# A nanobody against a Vibrionaceae MmcQ-like protein

The surface that the nanobody covers on this MmcQ-like protein from Vibrionaceae consists of two loops and the neighbouring strands, where aromatic rings lie among lysines. All structures and outcomes here come from a structural model and remain unverified by experiment.

Target: MNNLQLAKFLDTFVSAESGYPFGPEALVYKVKGKMFAILAMREGREYVTLKVVPEDGEVLTSQFNDITPGYHTNKRHWITIYYPGDVEDGLIEDLCERSYELVVKKLPKSQQATLGV

Starting nanobody: QVQLVESGGGLVQAGGSLRLSCAASGRTPSILNMGWFRQAPGKERDIVAAIWLDDGYTYYADSVKGRFTISRDNAKNTVYLQMNSLKPEDTAVYYCNAFYYSENDSDIDDSWGQGTQVTVSS

A model of the two together, with the target as the first chain:
Amino acid sequence: MNNLQLAKFLDTFVSAESGYPFGPEALVYKVKGKMFAILAMREGREYVTLKVVPEDGEVLTSQFNDITPGYHTNKRHWITIYYPGDVEDGLIEDLCERSYELVVKKLPKSQQATLGV
Amino acid sequence: QVQLVESGGGLVQAGGSLRLSCAASGRTPSILNMGWFRQAPGKERDIVAAIWLDDGYTYYADSVKGRFTISRDNAKNTVYLQMNSLKPEDTAVYYCNAFYYSENDSDIDDSWGQGTQVTVSS
Repeated sequence: MNNLQLAKFLDTFVSAESGYPFGPEALVYKVKGKMFAILAMREGREYVTLKVVPEDGEVLTSQFNDITPGYHTNKRHWITIYYPGDVEDGLIEDLCERSYELVVKKLPKSQQATLGV
Repeated sequence: QVQLVESGGGLVQAGGSLRLSCAASGRTPSILNMGWFRQAPGKERDIVAAIWLDDGYTYYADSVKGRFTISRDNAKNTVYLQMNSLKPEDTAVYYCNAFYYSENDSDIDDSWGQGTQVTVSS
């Protein structure tokens, strides 16, 4: 996995919009104005920061060397995944989908309806 | 939900200095990033500098590197932009921006200040 590959995957998400609100080094994905993924690089390693259920974040950070509590973000509700590393591409993609779903579930129901959920 | 108040703008001659301040207020669990954007007449709003409030990591636009310095006072939820060696092309309205967690939520929202005018005369 790299940031270019993951960005192409995230671009397929319904109503996903991307931009650089922190400057060109951090690509941010939003759905209906809420962030669900942050793609960046730190110290030569590419990463994605994703929203999680806190209990899942505790399990993931304990099971994988390359999953940490969210870099720059809330440590209970966000995780950071560094790649390439011990996390397979399929799991990274699944965690991106879970982050998007967590954000969508908290939107007003009228906005959820526009997303087909 | 977070209110941003900019100060420190004004008129200055080329080669001079200004220091902008942006204070964040309101009930917030944490602010994760603050930054400065600028917009000249007829131009798009562009990022100038930003700082992550957890570790102080900074970003600068190429046009301001070596001249501008962003800094923080986390105790006051305030960031500063020290602008040195000012040029006429730095003339713009400067906006403060902050990213923060929604009250009682893990979602990330943002707020903008009203802006402060910086004018650099030749």

Residues are numbered sequentially along each chain, not by an antibody scheme. Each mutant is built on, and compared with, the best design so far, called the reference.

## Acidic residues of CDR2 and CDR3

Asp55→Trp replaces a CDR2 residue that only grazes target Tyr71 and His72. Against the reference, the change sharply lowers predicted affinity. The model finds no reliable placement for the mutant. Such light contacts explain little, though the loop may not tolerate a bulky ring or the loss of its charge.

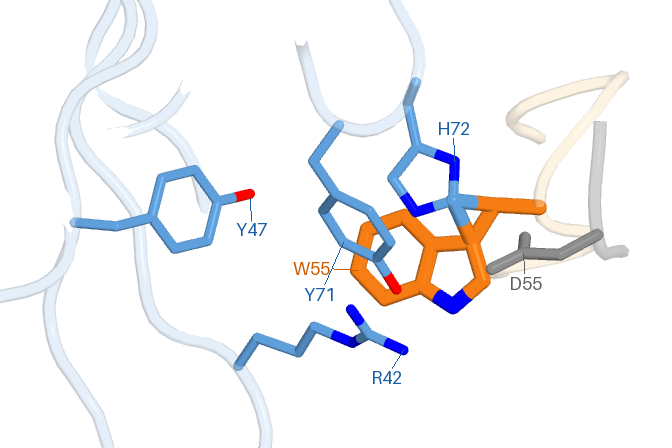
Asp55→Trp near target Tyr71 and His72, with the old side chain in gray, the new one in orange and target residues in blue. Only one of the repeated predictions is pictured each time, with dashes for its possible hydrogen bonds; a bond that most other predictions lack is treated as absent in the text.

Asp107→Arg reverses the charge of a CDR3 residue that forms a salt bridge with target Lys51. Under this change, the interface is expected to become much weaker, and no dependable pose emerges. Arginine would probably repel the lysine that aspartate attracts.

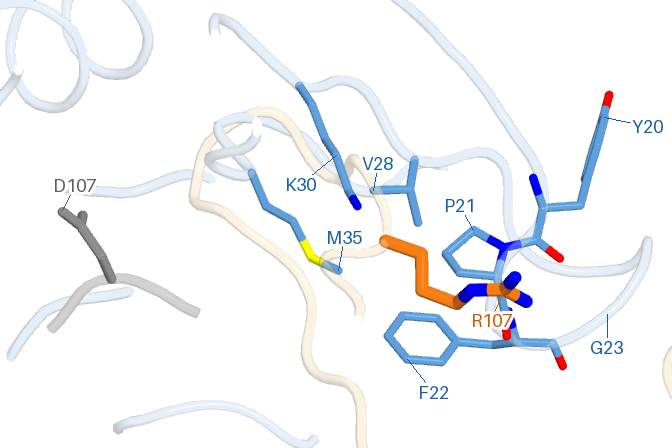
Asp107→Arg, laid onto the earlier design's pose, with target Tyr20, Phe22, Lys30 and Met35.

Asp107→Glu lengthens the same partner of target Lys51 by one carbon. It gives a computed affinity that is essentially conserved, so aspartate stays. Glutamate keeps the salt bridge and also leans on target Lys106, suggesting that charge matters more here than reach.

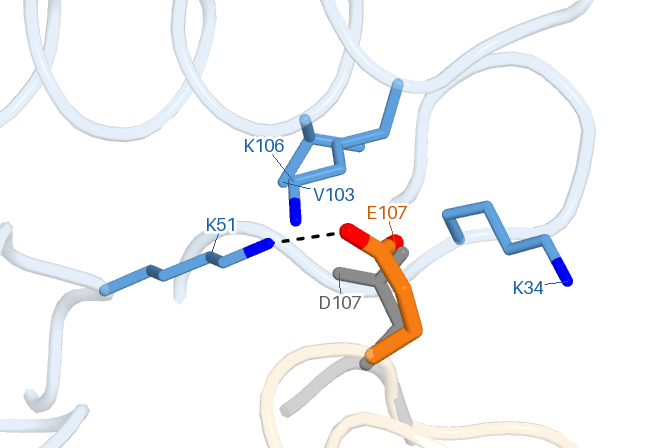
Asp107→Glu with target Lys34, Lys51, Val103 and Lys106.

Asp54→Tyr alters a CDR2 residue that both hydrogen-bonds to target His72 and rests against it. In predicted binding, this mutant is badly impaired, and its position on the target becomes uncertain. A large ring probably cannot reproduce the carboxylate's close fit to the histidine.

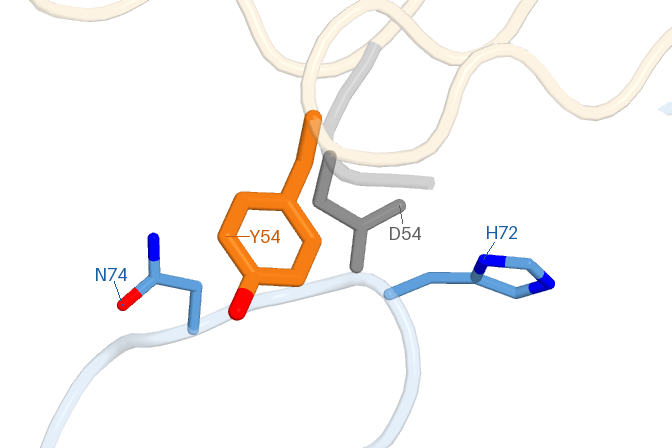
Asp54→Tyr beside target His72 and Asn74.

Asp54→Ser offers target His72 a small hydroxyl in place of that carboxylate. Carrying it, the binder forms a modelled interaction far weaker than the reference's, again without a convincing pose. Since both a larger and a smaller neutral residue fare poorly, aspartate's charge or hydrogen-bond geometry seems to be what counts.

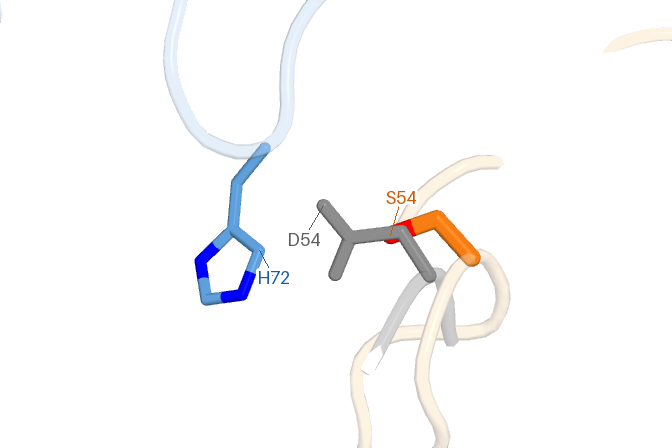
Asp54→Ser beside target His72.

## The far side of CDR2 and the Met35–Trp78 patch

Tyr59→Ser removes a CDR2 ring that lies against target Gly23 and Pro24. Relative to the reference, it greatly raises predicted affinity, and the mutant becomes the new reference. Ser59 hydrogen-bonds to target Glu25, a bond that binder Tyr57 gives up, while binder Ala50 replaces Ile47 against target Phe22. The smaller side chain may let this target loop settle more comfortably.

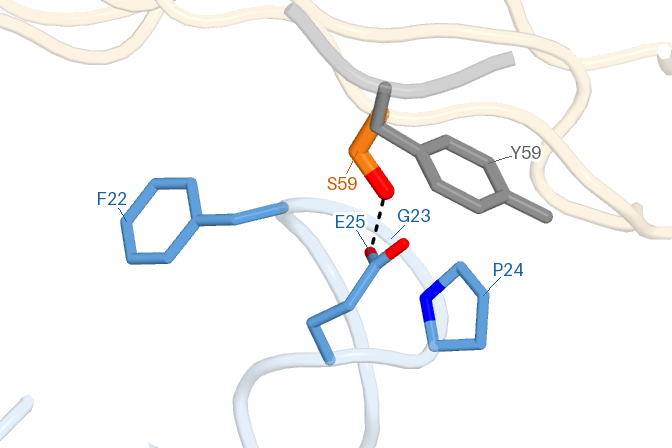
Tyr59→Ser with target Phe22, Gly23, Pro24 and Glu25.

Ile108→Arg puts a charge where CDR3 nestles against target Met35 and Trp78. The interface is predicted to weaken greatly, and the model cannot dock the mutant with confidence. This hydrophobic patch probably suits a compact, nonpolar side chain, whereas burying arginine would cost it favorable contact with water.

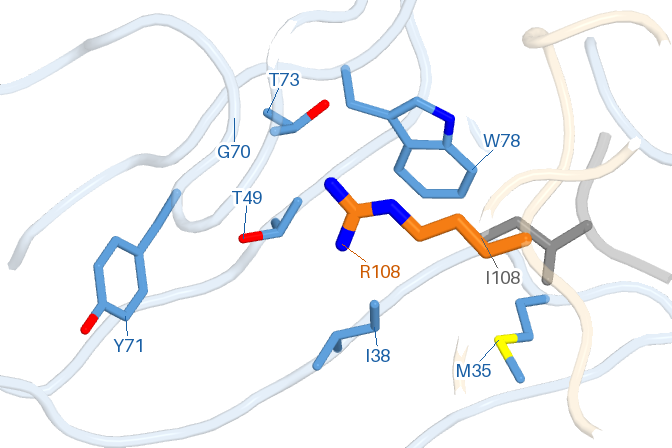
Ile108→Arg with target Met35, Thr49, Tyr71 and Trp78.

Tyr57→Leu changes a CDR2 residue that now only brushes target His72. Introduced into the binder, it gives an improved computed affinity and is carried forward alongside Ser59. Leu57 sits against the histidine. The benefit may come from shedding a bulky ring that has lost its hydrogen-bond partner, rather than from the new contact itself.

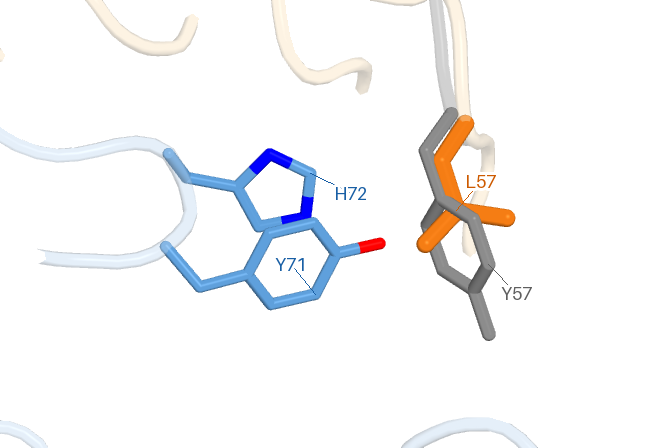
Tyr57→Leu near target Tyr71 and His72.

## Around the target's Pro21–Glu25 loop

Asn33→Gln extends a CDR1 side chain that touches target Phe22. Predicted binding is severely impaired. Gln33 still meets the same ring, so the contacts do not explain the drop, although the longer side chain may crowd a tight space.

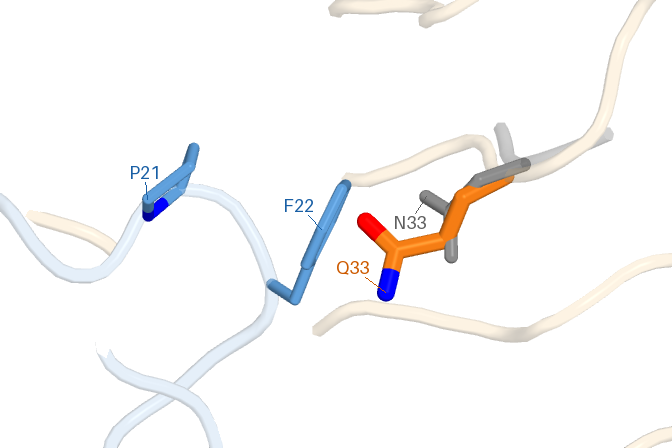
Asn33→Gln with target Pro21 and Phe22.

Ser59→Tyr restores the original ring in place of the serine bonded to target Glu25. The resulting interaction is computed to be much weaker than the reference's. Tyr59 returns to target Gly23 and Pro24, and binder Ile47 displaces Ala50 at target Phe22. A salt bridge appearing between binder Asp105 and target Lys106 does not compensate. The preference for serine thus holds with Leu57 present.

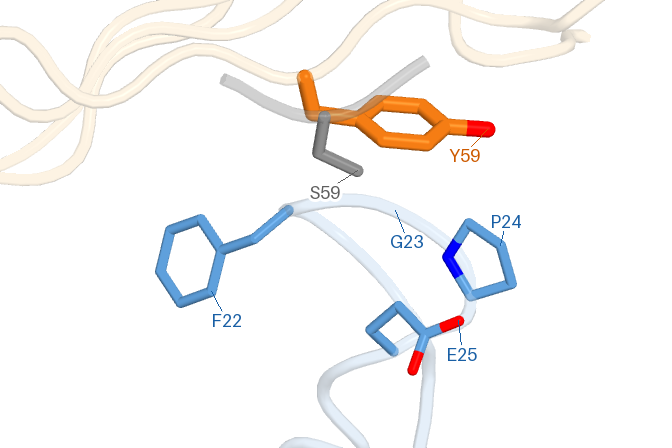
Ser59→Tyr with target Phe22, Gly23, Pro24 and Glu25.

Phe99→Val shrinks a CDR3 residue that spans target Pro21, Phe22 and Met35. Measured against the reference in the model, it lowers affinity steeply. Valine no longer reaches Pro21, and binder Asp54 and Leu57 stop packing against target His72. Binder Asp109 gains packing against target Lys34, and binder Asp110 pairs with target Lys30, but the full ring seems necessary to seat the interface.

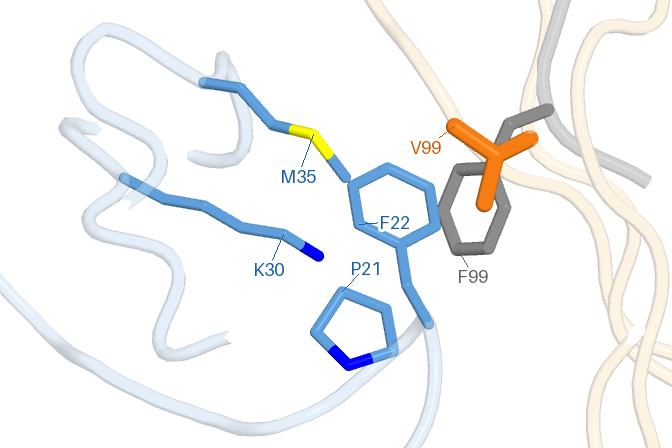
Phe99→Val with target Pro21, Phe22, Lys30 and Met35.

## The CDR3 tip and the His72–Trp78 stretch

Glu103→Asp shortens a CDR3 residue with no lasting target contact. The modelled interface becomes neither stronger nor weaker, and the reference stands. Aspartate finds no steady partner either, as might be expected of a position facing solvent.

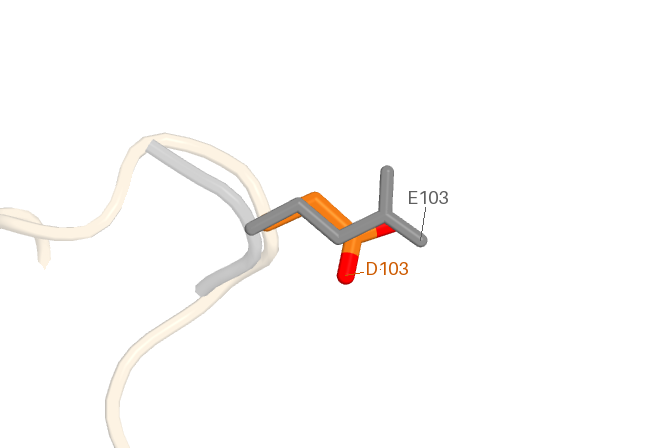
Glu103→Asp, with no target residue close enough to be drawn.

Asn104→Asp adds a charge to a CDR3 residue that skims target His77. Predicted affinity is roughly conserved, and the change is not kept. Binder Asp104 and Asp107 both form salt bridges with target Lys106. If these pairs are exposed, water may compete well enough to cancel their benefit.

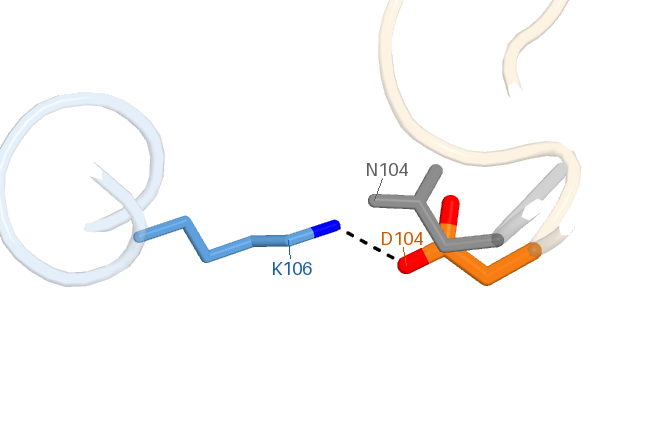
Asn104→Asp with target Lys106.

Asp105→Thr removes a charge from a CDR3 residue in faint contact with target Asn74 and His77. Computed binding is about unchanged, so the reference remains. Thr105 rests on target Lys106 and makes a backbone hydrogen bond with target Lys51, while binder Ser106 bonds to target His77. The loop appears to have alternative arrangements of similar value.

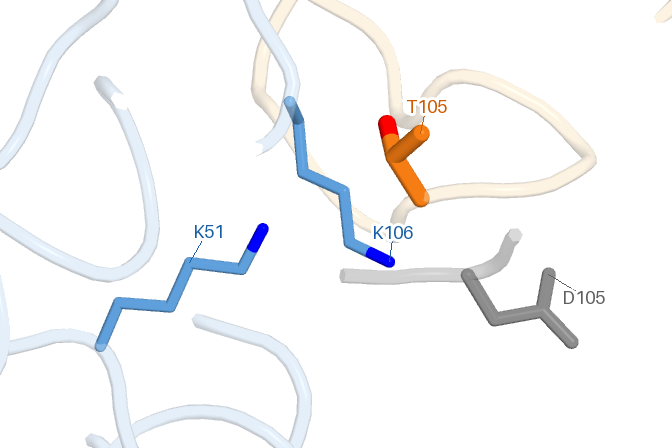
Asp105→Thr, with the old binder laid onto the new pose, near target Lys51 and Lys106.

Asp105→Gly removes that side chain altogether. The binder's predicted interaction roughly matches that of the reference, which again stays. Glycine keeps the same faint contact with target Asn74 and His77, suggesting that this side chain contributes little.

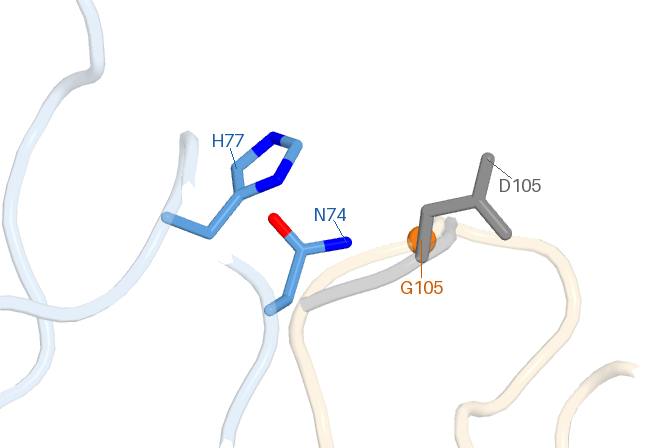
Asp105→Gly near target Asn74 and His77.

Ser106→Gly strips a CDR3 residue that hydrogen-bonds to target Lys51 and Lys106, lies against His77 and bonds through its backbone to Trp78. With the reference as baseline, it raises predicted affinity and is adopted. Only the Trp78 bond survives at this position, and binder Tyr101 leaves target Thr73. However, binder Asn104 and Asp105 gain backbone hydrogen bonds with target His77 and Lys51, respectively. Glycine's flexibility may let the main chain fit more closely.

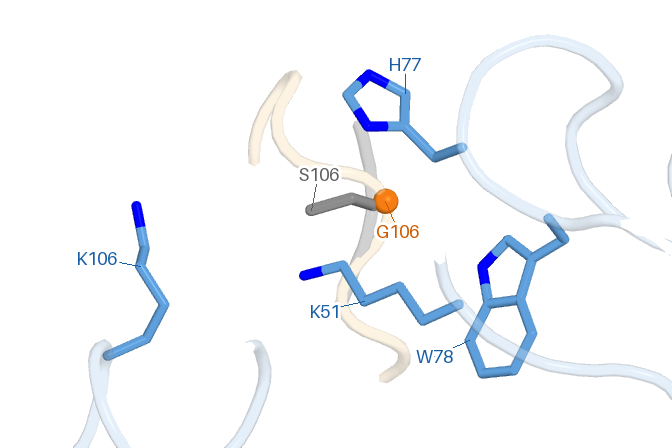
Ser106→Gly with target Lys51, His77, Trp78 and Lys106.

Leu57→Asp makes an acid of the CDR2 residue resting on target His72. The interface is expected to stay about as strong, so leucine is retained. Aspartate hardly reaches the histidine, which supports the idea that losing tyrosine's bulk matters more than leucine's packing.

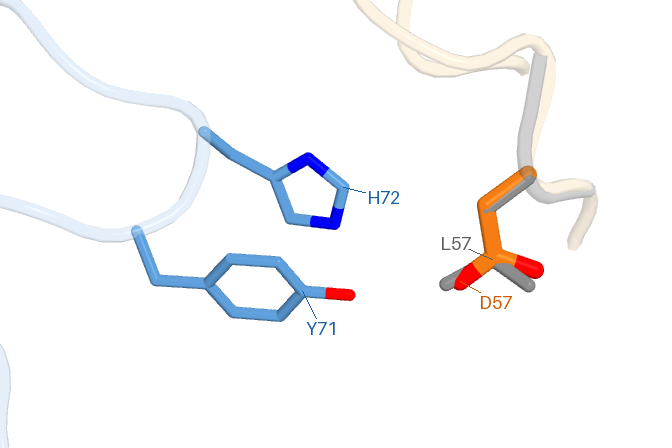
Leu57→Asp near target Tyr71 and His72.

## What this surface asks of a binder

The best design carries Tyr57→Leu/Tyr59→Ser/Ser106→Gly. It has a confidently modelled interface and is predicted to bind far better than the starting nanobody.

Final nanobody: QVQLVESGGGLVQAGGSLRLSCAASGRTPSILNMGWFRQAPGKERDIVAAIWLDDGLTSYADSVKGRFTISRDNAKNTVYLQMNSLKPEDTAVYYCNAFYYSENDGDIDDSWGQGTQVTVSS

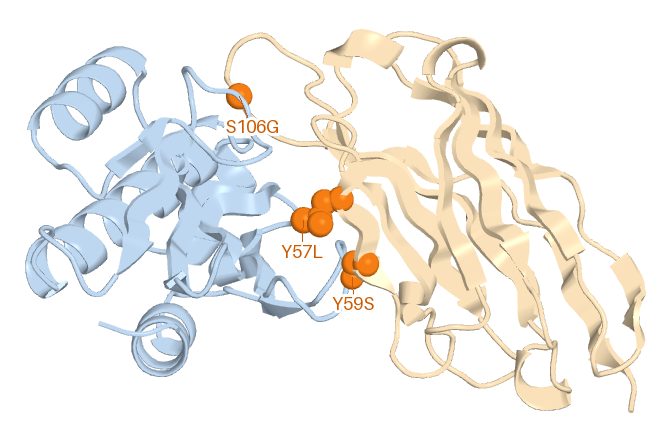
The final complex, with the target in pale blue, the binder in pale orange and side chains that differ from the start as orange spheres.

The predictions favor a snug hydrophobic centre, with binder Phe99 across target Pro21, Phe22 and Met35, binder Ile108 on target Met35 and Trp78, and a short Asn33 beside target Phe22. Binder Phe37, Ala50 and Trp52 add packing but are untested. Around this centre, the model prefers Asp54 at target His72, Asp55 over tryptophan, and either acid at binder position 107 facing target Lys51.

Elsewhere, smaller residues are favored: binder Ser59 by target Glu25, leucine or aspartate at position 57, and Gly106 against target Trp78. Binder positions 103 to 105 tolerate the changes tried, and extra salt bridges there bring no predicted gain. The predictions argue against arginine at binder position 107 or 108, bulky rings at 54, 55, 57 or 59, a neutral residue at 54, a longer side chain at 33 and a smaller one at 99.